The site on this Abi family protein from Bacillota posed a mixed chemical problem. Its helices and loops placed aromatic and aliphatic side chains beside charged groups and amides, so a binder had to cover nonpolar surface without leaving buried polar groups unpaired. Variants of an antibody Fv were compared against it, each made from the best design so far. All structures and outcomes described here were predicted by computation, and none was measured experimentally.

Target sequence: MYRTIKPKLSTKEQIEHLEKKGVKFVLISREEATDYLTKHNNYFKLTAYRKNFQKHPAGKFKGQYIGLDFQMLKDLAIIDMRLR

Starting design: VH: EVQLVQSGAEVKKPGASVKVSCKASGYTFTNYIIHWVRQAPGQGLEWIGGILLNSGMAFYRRKFQGRVTMTADTSTSTVYMELSSLRSEDTAVYYCARADTPILRRLQYWGQGTLVTVSS VL: DVQVTQSPSSLSASVGDRVTITCRSSQSVLASNGKNLLSWYLHKPGKAPQLLIYEASKRASGVPDRFSGSGSGTDFTLTISSLQPEDFATYYCQQYGQFPRTFGQGTKVEIK

Folding the sequences together gives this model.
């Protein structure tokens, strides 16, 4: 018997999704970013900031973010909370 | 080659506003933050805030919240910083600055500075 | 906010001298990736600040090798091994690990 269950994204799947969108992990490791998302359970709120970043408009990397690191999303979320 | 060119010096009275521009050249649409830093006479450098050029999302040091507004015009690659309710202690040279890569923190490129003088 | 304090506030030196400036941060600037997010800038009146050192110890492009940085966590040092005439300026450390970015108060290096 087959049941279709719509899975919630695990933290690992959230990181993989960000990588597919061109988000880098240069300033923070994938492991620490995973730990941050797990601890704070804030993937949707955090990733809302990515819409402020331009994506490649054409070519091999079309649709991937240009020069966006996970730490930049974390920084913007943290400073936005401090200023509100 | 990245260049940041700022608007010229301004003289203002207390209570007025000033709007300083910073025009970027040498690159196209990218995800850079333009930072603003000032130096008052006899004082050190002080970070004011930054703005993401593409979206106009701005963020300010708490000290300046409510008095500073940063905007961007992507069609001209120009960022503006407006400081209102000016006081004599706002007399300073104001710099715009940018990192060498989009994933950045160290400020490699700087504008030439804009002197704002607030005098009675 | 992270407080950054430099020492000394000023010093007098001659061309050829070895100059050492220290920087102390109220909180560690060591990031999770193992990098110390601390930079040093040179600033002369009428000129834009110039990035000298980033990640505590890495020289920016075009910076002479007489400039070196060291330290980790909260305590950092900028060393000028043999002071040149163009090195008389004010030097600032900056932490860039957290917003707001904060500068030290500056160290003015003057000709003796």
């Amino acid at each position: 018997m087959y049941r279709t269950i719509k899975p919630k994204l695990s933290t690992k799947e959230q990181i993989e999704h960000l990588e597919k969108k061109g988000v880098k992990f240069v300033l923070i490791s994938r492991e620490e970013a995973t730990d941050y998302l797990t601890k704070h359970n804030n993937y949707f709120k955090l990733t809302a900031y990515r819409k402020n970043f331009q994506k490649h408009p054409a070519g091999k990397f079309k649709g991937q973010y240009i020069g966006l690191d996970f730490q930049m999303l974390k920084d913007l979320a943290i400073i936005d909370m401090r200023l509100r | 080659e990245v260049q940041l060119v700022q608007s010229g010096a301004e003289v203002k009275k207390p209570g007025a506003s000033v709007k300083v521009s910073c025009k970027a050249s040498g690159y196209t649409f990218t995800n850079y933050i333009i930072h603003w830093v000032r130096q008052a006479p006899g004082q050190g450098l002080e970070w004011i805030g930054g703005i993401l050029l593409n979206s106009g999302m701005a963020f300010y040091r708490r000290k300046f919240q409510g008095r500073v507004t940063m905007t961007a015009d992507t069609s001209t690659s120009t960022v503006y910083m407006e400081l209102s309710s000016l006081r004599s202690e706002d007399t300073a040279v104001y710099y715009c600055a940018r990192a060498d890569t989009p994933i950045l923190r160290r400020l490699q490129y700087w504008g030439q500075g804009t002197l704002v003088t607030v005098s009675s | 906010d992270v407080q950054v304090t430099q020492s000394p506030s000023s010093l007098s030196a001659s061309v050829g001298d070895r100059v050492t400036i220290t920087c102390r941060s109220s909180q560690s600037v060591l990031a999770s990736n193992g990098k110390n997010l601390l930079s040093w800038y040179l600033h002369k009146p009428g000129k834009a600040p110039q990035l000298l050192i980033y990640e505590a110890s890495k020289r920016a492009s075009g910076v002479p090798d007489r400039f070196s940085g060291s330290g980790s966590g909260t305590d950092f040092t900028l060393t000028i091994s043999s002071l040149q005439p163009e090195d008389f300026a004010t030097y600032y450390c900056q932490q860039y690990g957290q917003f707001p970015r904060t500068f030290g108060q500056g160290t003015k290096v003057e000709i003796k």

Residues are numbered sequentially along each chain, not by an antibody convention.

## Trial 1: Both CDR3 loops

Taken together, heavy-chain p.Pro102Leu and light-chain p.Gly97Arg/p.Pro100Met were predicted to favor binding strongly, and all were carried forward. Heavy-chain Pro102 had rested on target Gly67, whereas leucine reached target Phe53, a suitable partner for a branched hydrocarbon. Light-chain Arg97 and Met100 only grazed the target, and heavy-chain Ile33 gained contact with target Met72. This trial alone could not apportion the credit.

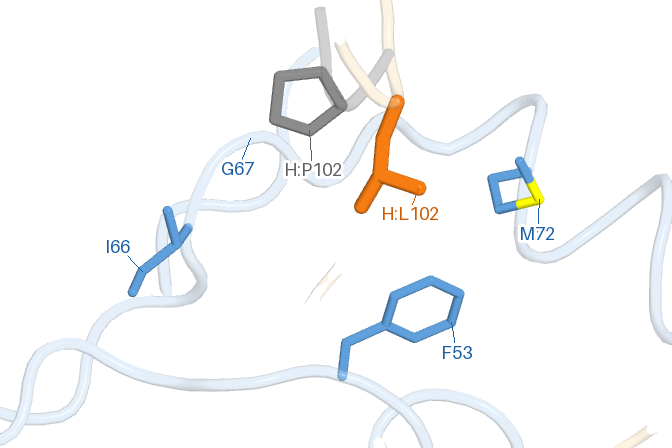
Heavy-chain p.Pro102Leu, with the old side chain gray, the new one orange, and target Phe53, Ile66, Gly67 and Met72 blue. Throughout, dashed lines are the polar contacts of just the one model drawn; a bond that most other predictions lack is treated as absent in the text.

## Trial 2: Proline, glutamine and glycine

In the modelled complex, heavy-chain p.Ile33Pro/p.Leu102Gln with light-chain p.Ala31Gly bound far less favorably than the best design so far. No reliable pose emerged. Heavy-chain Ile33 and Leu102 had covered target Met72 and Phe53, so lost nonpolar packing was a plausible cause.

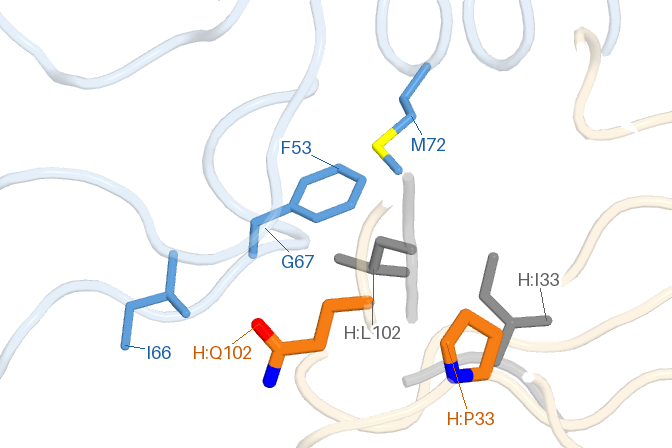
Heavy-chain p.Ile33Pro/p.Leu102Gln with target Phe53, Ile66, Gly67 and Met72.

## Trial 3: An acid and two rings

For heavy-chain p.Ser55Asp with light-chain p.Leu37Phe/p.Phe99Trp, the predicted outcome was a large loss of affinity. Heavy-chain Ser55 had hydrogen-bonded to target Asn52, and light-chain Phe99 had lain against target Met72, Asp75 and Ile79. Added charge or bulk may have disturbed these contacts, but the variant could not be placed with confidence.

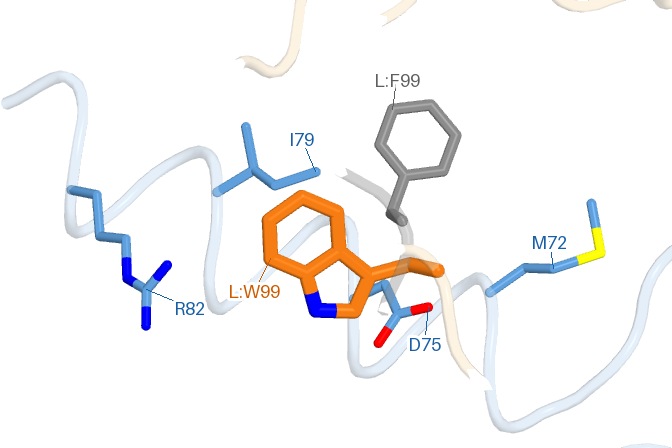
Light-chain p.Phe99Trp with target Met72, Asp75, Ile79 and Arg82.

## Trial 4: Heavy-chain position 52

According to the prediction, heavy-chain p.Leu52Tyr bound worse than the best design so far. Tyrosine kept this CDR-H2 position against target Asn52 and Phe53 and added a hydrogen bond to the target's Gln54 backbone. However, heavy-chain Ile33 lost target Met72, suggesting that the larger ring unsettled neighboring packing.

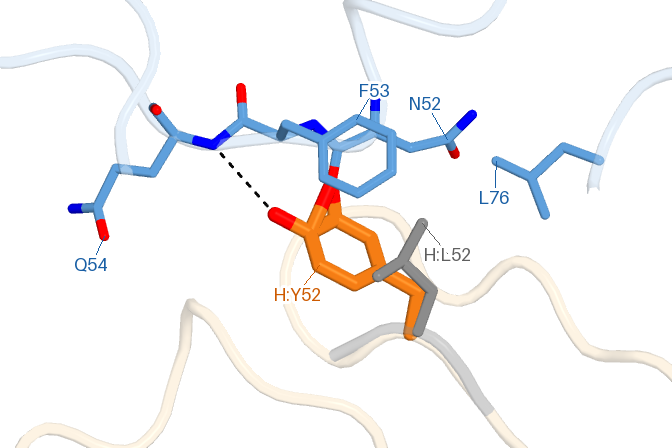
Heavy-chain p.Leu52Tyr with target Asn52, Phe53, Gln54 and Leu76.

## Trial 5: Heavy-chain position 55

On its own, heavy-chain p.Ser55Ile was predicted to disfavor binding strongly. Isoleucine still touched target Asn52 but could not replace serine's hydrogen bond, and heavy-chain Leu52 lost contact with the same residue. Covering an amide while removing its partner probably carried a substantial cost.

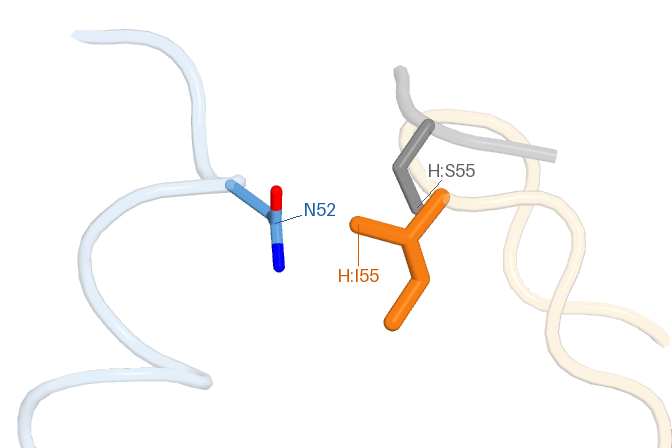
Heavy-chain p.Ser55Ile beside target Asn52.

## Trial 6: Heavy-chain position 105

The heavy-chain p.Arg105Lys variant bound less favorably in the modelled complex. Lysine preserved the CDR-H3 salt bridge to target Asp75 but lost arginine's packing against target Leu27, while heavy-chain Ile103 parted from target Lys24 and Val26. Arginine's broad, flat guanidinium group seemed to supply shape as well as charge.

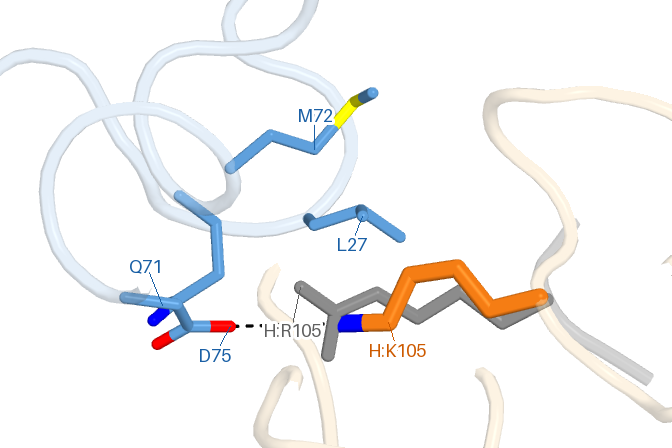
Heavy-chain p.Arg105Lys with target Leu27, Gln71, Met72 and Asp75.

## Trial 7: Heavy-chain position 30

For heavy-chain p.Thr30His, the prediction was essentially unchanged affinity, and threonine was retained. This CDR-H1 residue had only brushed target Gln54, whereas histidine lay against target Ile66. The added contact brought no evident advantage.

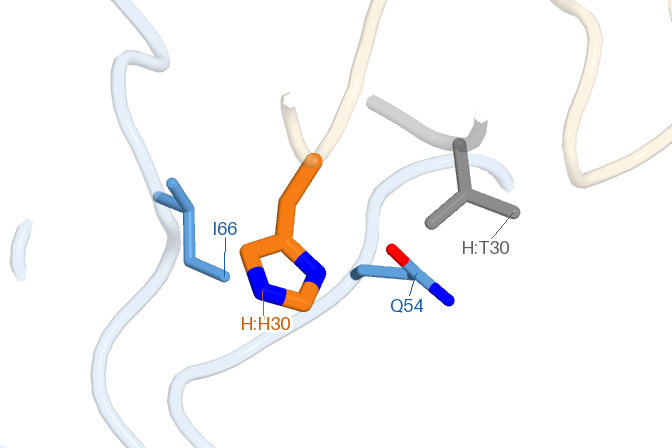
Heavy-chain p.Thr30His with target Gln54 and Ile66, the old binder superimposed on the new pose.

## Trial 8: Three CDR-H2 positions

According to the prediction, heavy-chain p.Ser55Leu/p.Met57Tyr/p.Ala58Tyr bound far worse than the best design so far. The changes removed the hydroxyl that bonded to target Asn52, replaced the methionine touching target Tyr49 and enlarged a residue with no stable contact. Crowding may have compounded the lost bond, although no dependable pose was available to show it.

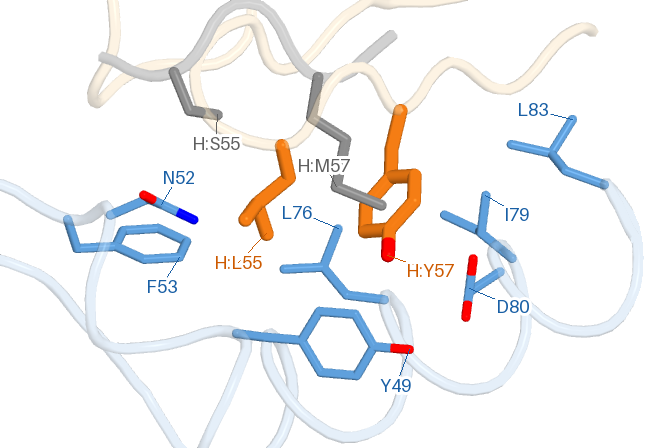
Heavy-chain p.Ser55Leu/p.Met57Tyr with target residues including Tyr49, Asn52, Phe53 and Leu76.

## Trial 9: Lysine at heavy-chain 102

Taken alone, heavy-chain p.Leu102Lys strongly disfavored predicted binding. Leucine's contact with target Phe53 disappeared, and lysine merely skimmed target Gly67. Heavy-chain Ile33 also lost target Met72. A charged amine was presumably ill suited to this nonpolar patch.

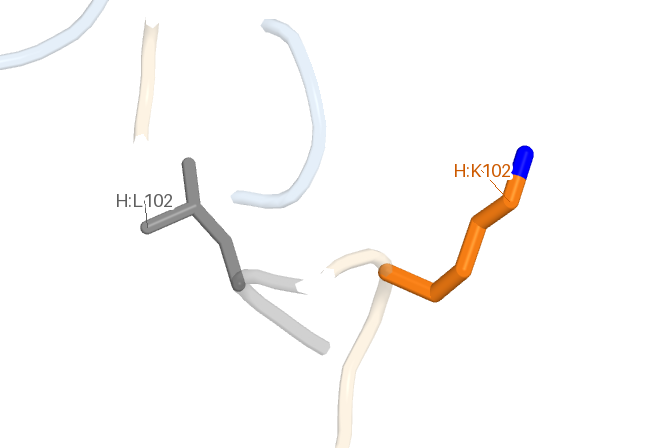
Heavy-chain p.Leu102Lys, with the old binder superimposed on the new pose.

## Trial 10: Proline at heavy-chain 102

In the modelled complex, the heavy-chain p.Leu102Pro reversion bound far less favorably than the best design so far. Proline returned to target Gly67 and left target Phe53, and heavy-chain Ile33 again lost target Met72. This isolated leucine as an important part of the first trial's gain, probably through its longer nonpolar reach.

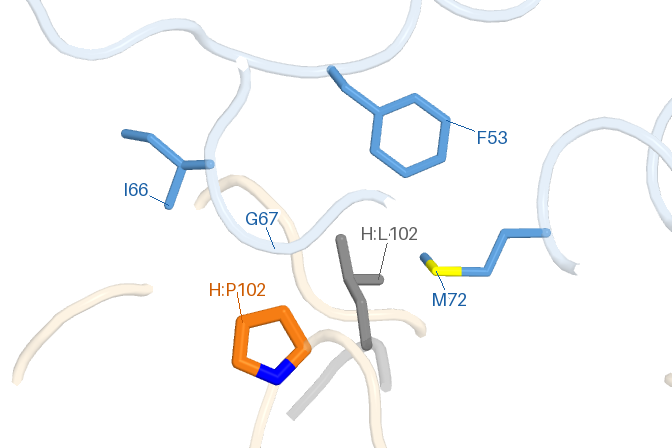
Heavy-chain p.Leu102Pro with target Phe53, Ile66, Gly67 and Met72.

## Trial 11: Across the heavy-chain CDRs

For heavy-chain p.Asn31Leu/p.Leu52His/p.Leu102Tyr, a large loss of affinity was predicted. The asparagine had bonded to the backbone of target Gln54 and Ile66, and both original leucines had touched target Phe53. Replacing these two partners of the ring may have been costly, but the new geometry remained uncertain.

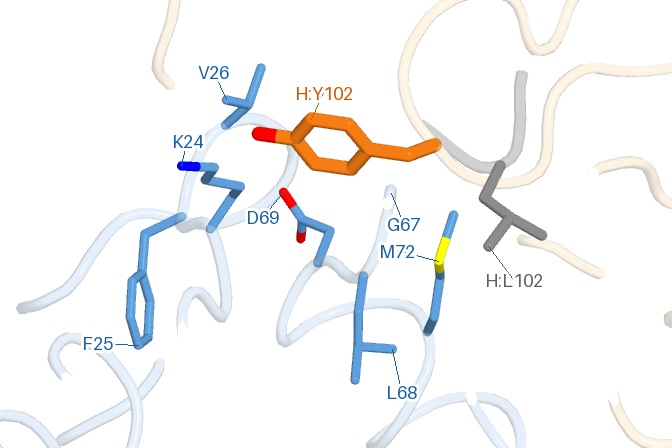
Heavy-chain p.Leu102Tyr with target residues including Lys24, Phe25, Gly67 and Met72.

## Trial 12: Isoleucine, aspartate and glycine

According to the prediction, heavy-chain p.Phe59Ile/p.Arg105Asp with light-chain p.Ala31Gly bound far worse. Heavy-chain Phe59 had covered target Leu76, and heavy-chain Arg105 had paired with target Asp75. Repulsion between carboxylates was a reasonable suspicion, though three simultaneous changes and no trustworthy pose left it unconfirmed.

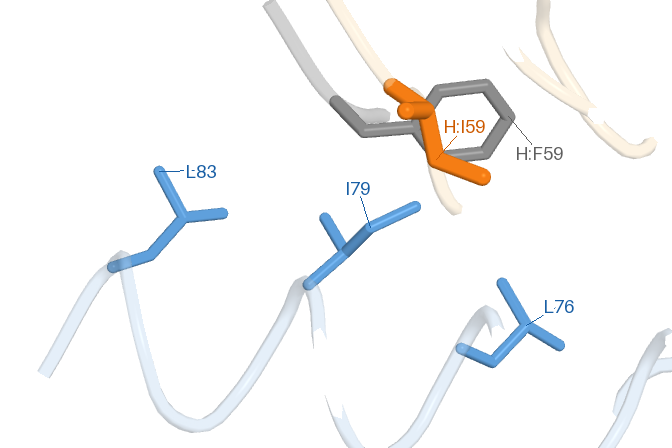
Heavy-chain p.Phe59Ile with target Leu76, Ile79 and Leu83.

## Trial 13: Heavy-chain positions 31, 57 and 105

As a set, heavy-chain p.Asn31Asp/p.Met57Phe/p.Arg105His was predicted to disfavor binding strongly. Aspartate lost the backbone bonds to target Gln54 and Ile66, and histidine, shorter than arginine and usually neutral, lost the salt bridge to target Asp75. Phenylalanine touched target Asn52 and Leu76 instead of Tyr49. The missing polar contacts offered a likely explanation, although no change was isolated.

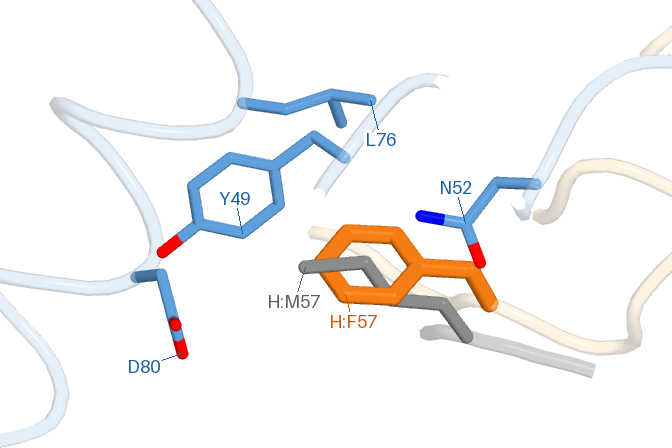
Heavy-chain p.Met57Phe with target Tyr49, Asn52, Leu76 and Asp80.

## Trial 14: Lysine and two serines

Modelled with the target, heavy-chain p.Leu52Lys/p.Asn54Ser/p.Phe59Ser bound far less favorably. The original CDR-H2 residues had together covered target Asn52, Phe53, Gln54 and Leu76, with heavy-chain Asn54 bonding to the target's Asn52 backbone. A charge and two small side chains probably could not replace that surface, but the pose was unresolved.

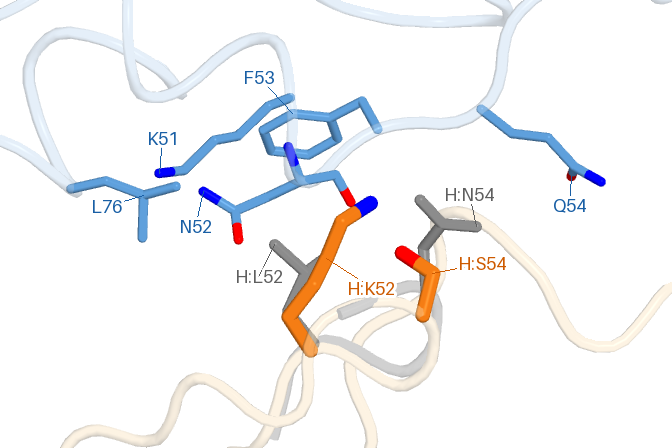
Heavy-chain p.Leu52Lys/p.Asn54Ser superimposed on the earlier design's pose, with target Asn52, Phe53, Gln54 and Leu76.

## Trial 15: CDR-H2 and CDR-L1

For heavy-chain p.Ser55Ile/p.Phe59Leu with light-chain p.Leu37Lys, the predicted outcome was a steep fall in affinity. No reliable arrangement was found. The serine replacement had already fared badly alone, when it removed the bond to target Asn52, so little could be inferred about the other changes, near target Leu76 and Leu27.

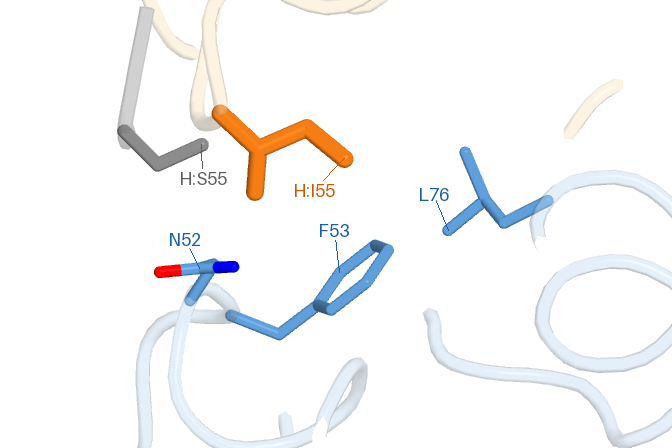
Heavy-chain p.Ser55Ile with target Asn52, Phe53 and Leu76.

## Trial 16: Light-chain position 97

According to the prediction, light-chain p.Arg97Gly bound about as well as the best design so far, and arginine stayed. Arginine had made only glancing contact with target Glu32 and Gln71, as glycine did with target Gln71 and Asp75. This CDR-L3 side chain therefore seemed to have contributed little to the first trial's gain.

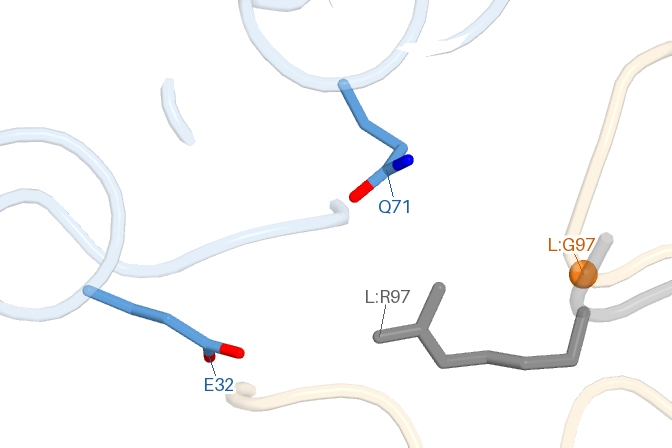
Light-chain p.Arg97Gly with target Glu32 and Gln71.

## Trial 17: Heavy-chain position 31

On its own, heavy-chain p.Asn31Phe was predicted to favor binding, and it was carried forward. Phenylalanine gave up the hydrogen bonds to the backbone of target Gln54 and Ile66 and packed against both residues. Burying a ring may have been worth more than bonds that water could also supply. Light-chain Ser32 meanwhile exchanged a bond to target Glu32 for bonds to the backbone of target Val26 and Ile28, so the benefit need not have been entirely local.

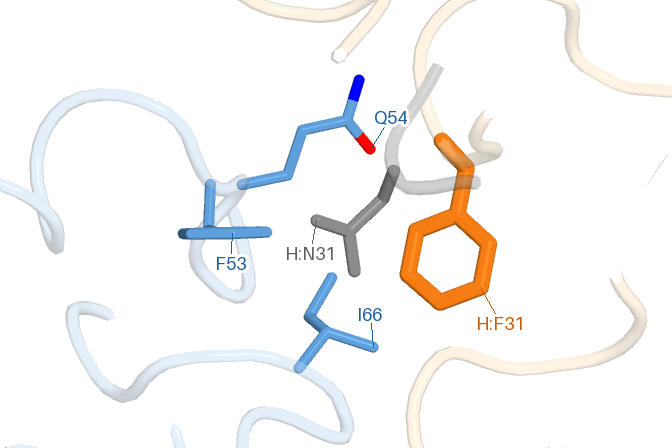
Heavy-chain p.Asn31Phe with target Phe53, Gln54 and Ile66.

## Trial 18: Phenylalanine and two prolines

In the modelled complex, heavy-chain p.Met57Phe/p.Asp100Pro with light-chain p.Met100Pro bound more favorably than the best design so far, and all three changes were kept. Heavy-chain Met57 had by then touched only target Asn52, whereas phenylalanine also reached target Tyr49. Position 100 made no lasting target contact in either chain, before or after. Aromatic packing or stiffer loops could have helped, but neither was isolated, and the same phenylalanine had accompanied a large predicted loss in trial 13.

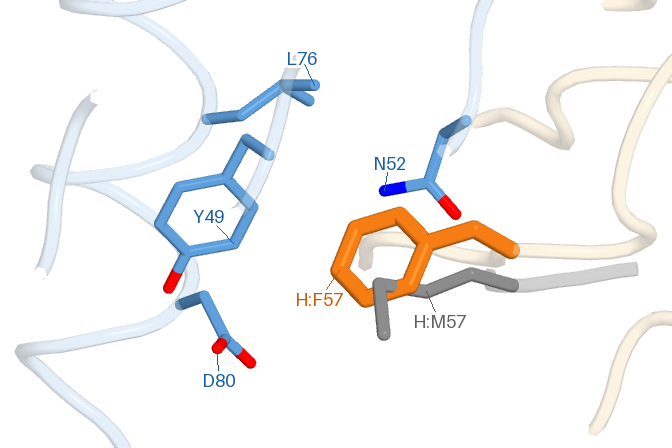
Heavy-chain p.Met57Phe among target Tyr49, Asn52, Leu76 and Asp80.

## The resulting design

The variant from trial 18 was the best overall, with a confidently modelled interface and far better predicted binding than the start. It carried heavy-chain p.Asn31Phe/p.Met57Phe/p.Asp100Pro/p.Pro102Leu and light-chain p.Gly97Arg.

Final sequence: VH: EVQLVQSGAEVKKPGASVKVSCKASGYTFTFYIIHWVRQAPGQGLEWIGGILLNSGFAFYRRKFQGRVTMTADTSTSTVYMELSSLRSEDTAVYYCARAPTLILRRLQYWGQGTLVTVSS VL: DVQVTQSPSSLSASVGDRVTITCRSSQSVLASNGKNLLSWYLHKPGKAPQLLIYEASKRASGVPDRFSGSGSGTDFTLTISSLQPEDFATYYCQQYRQFPRTFGQGTKVEIK

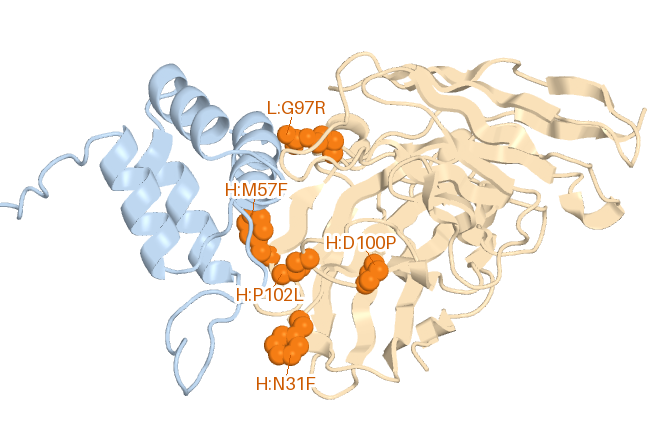
The final complex, with the target pale blue, the binder pale orange and side chains differing from the start as orange spheres.

The predictions favored nonpolar coverage around target Phe53, Gln54 and Gly67. The clearest preferences were for leucine at heavy-chain 102, leucine over tyrosine at heavy-chain 52, and phenylalanine over asparagine at heavy-chain 31. Aromatic rings also covered the helices, with heavy-chain Phe57 on target Tyr49, heavy-chain Phe59 on target Leu76, and light-chain Phe99 on target Met72, Asp75 and Leu76, although none of these was varied alone.

Among polar contacts, the predictions favored a small hydrogen-bonding serine at heavy-chain 55 for target Asn52, and an arginine at heavy-chain 105 that both paired with target Asp75 and lay against target Leu27. Light-chain Ser32 and Asn33, never varied, bonded to the target's backbone between Phe25 and Ser29. Heavy-chain 30 and light-chain 97 tolerated the alternatives tried. The choices to avoid in the heavy chain, on this computed evidence, were lysine or proline at 102, isoleucine at 55, tyrosine at 52 and even the charge-preserving lysine at 105.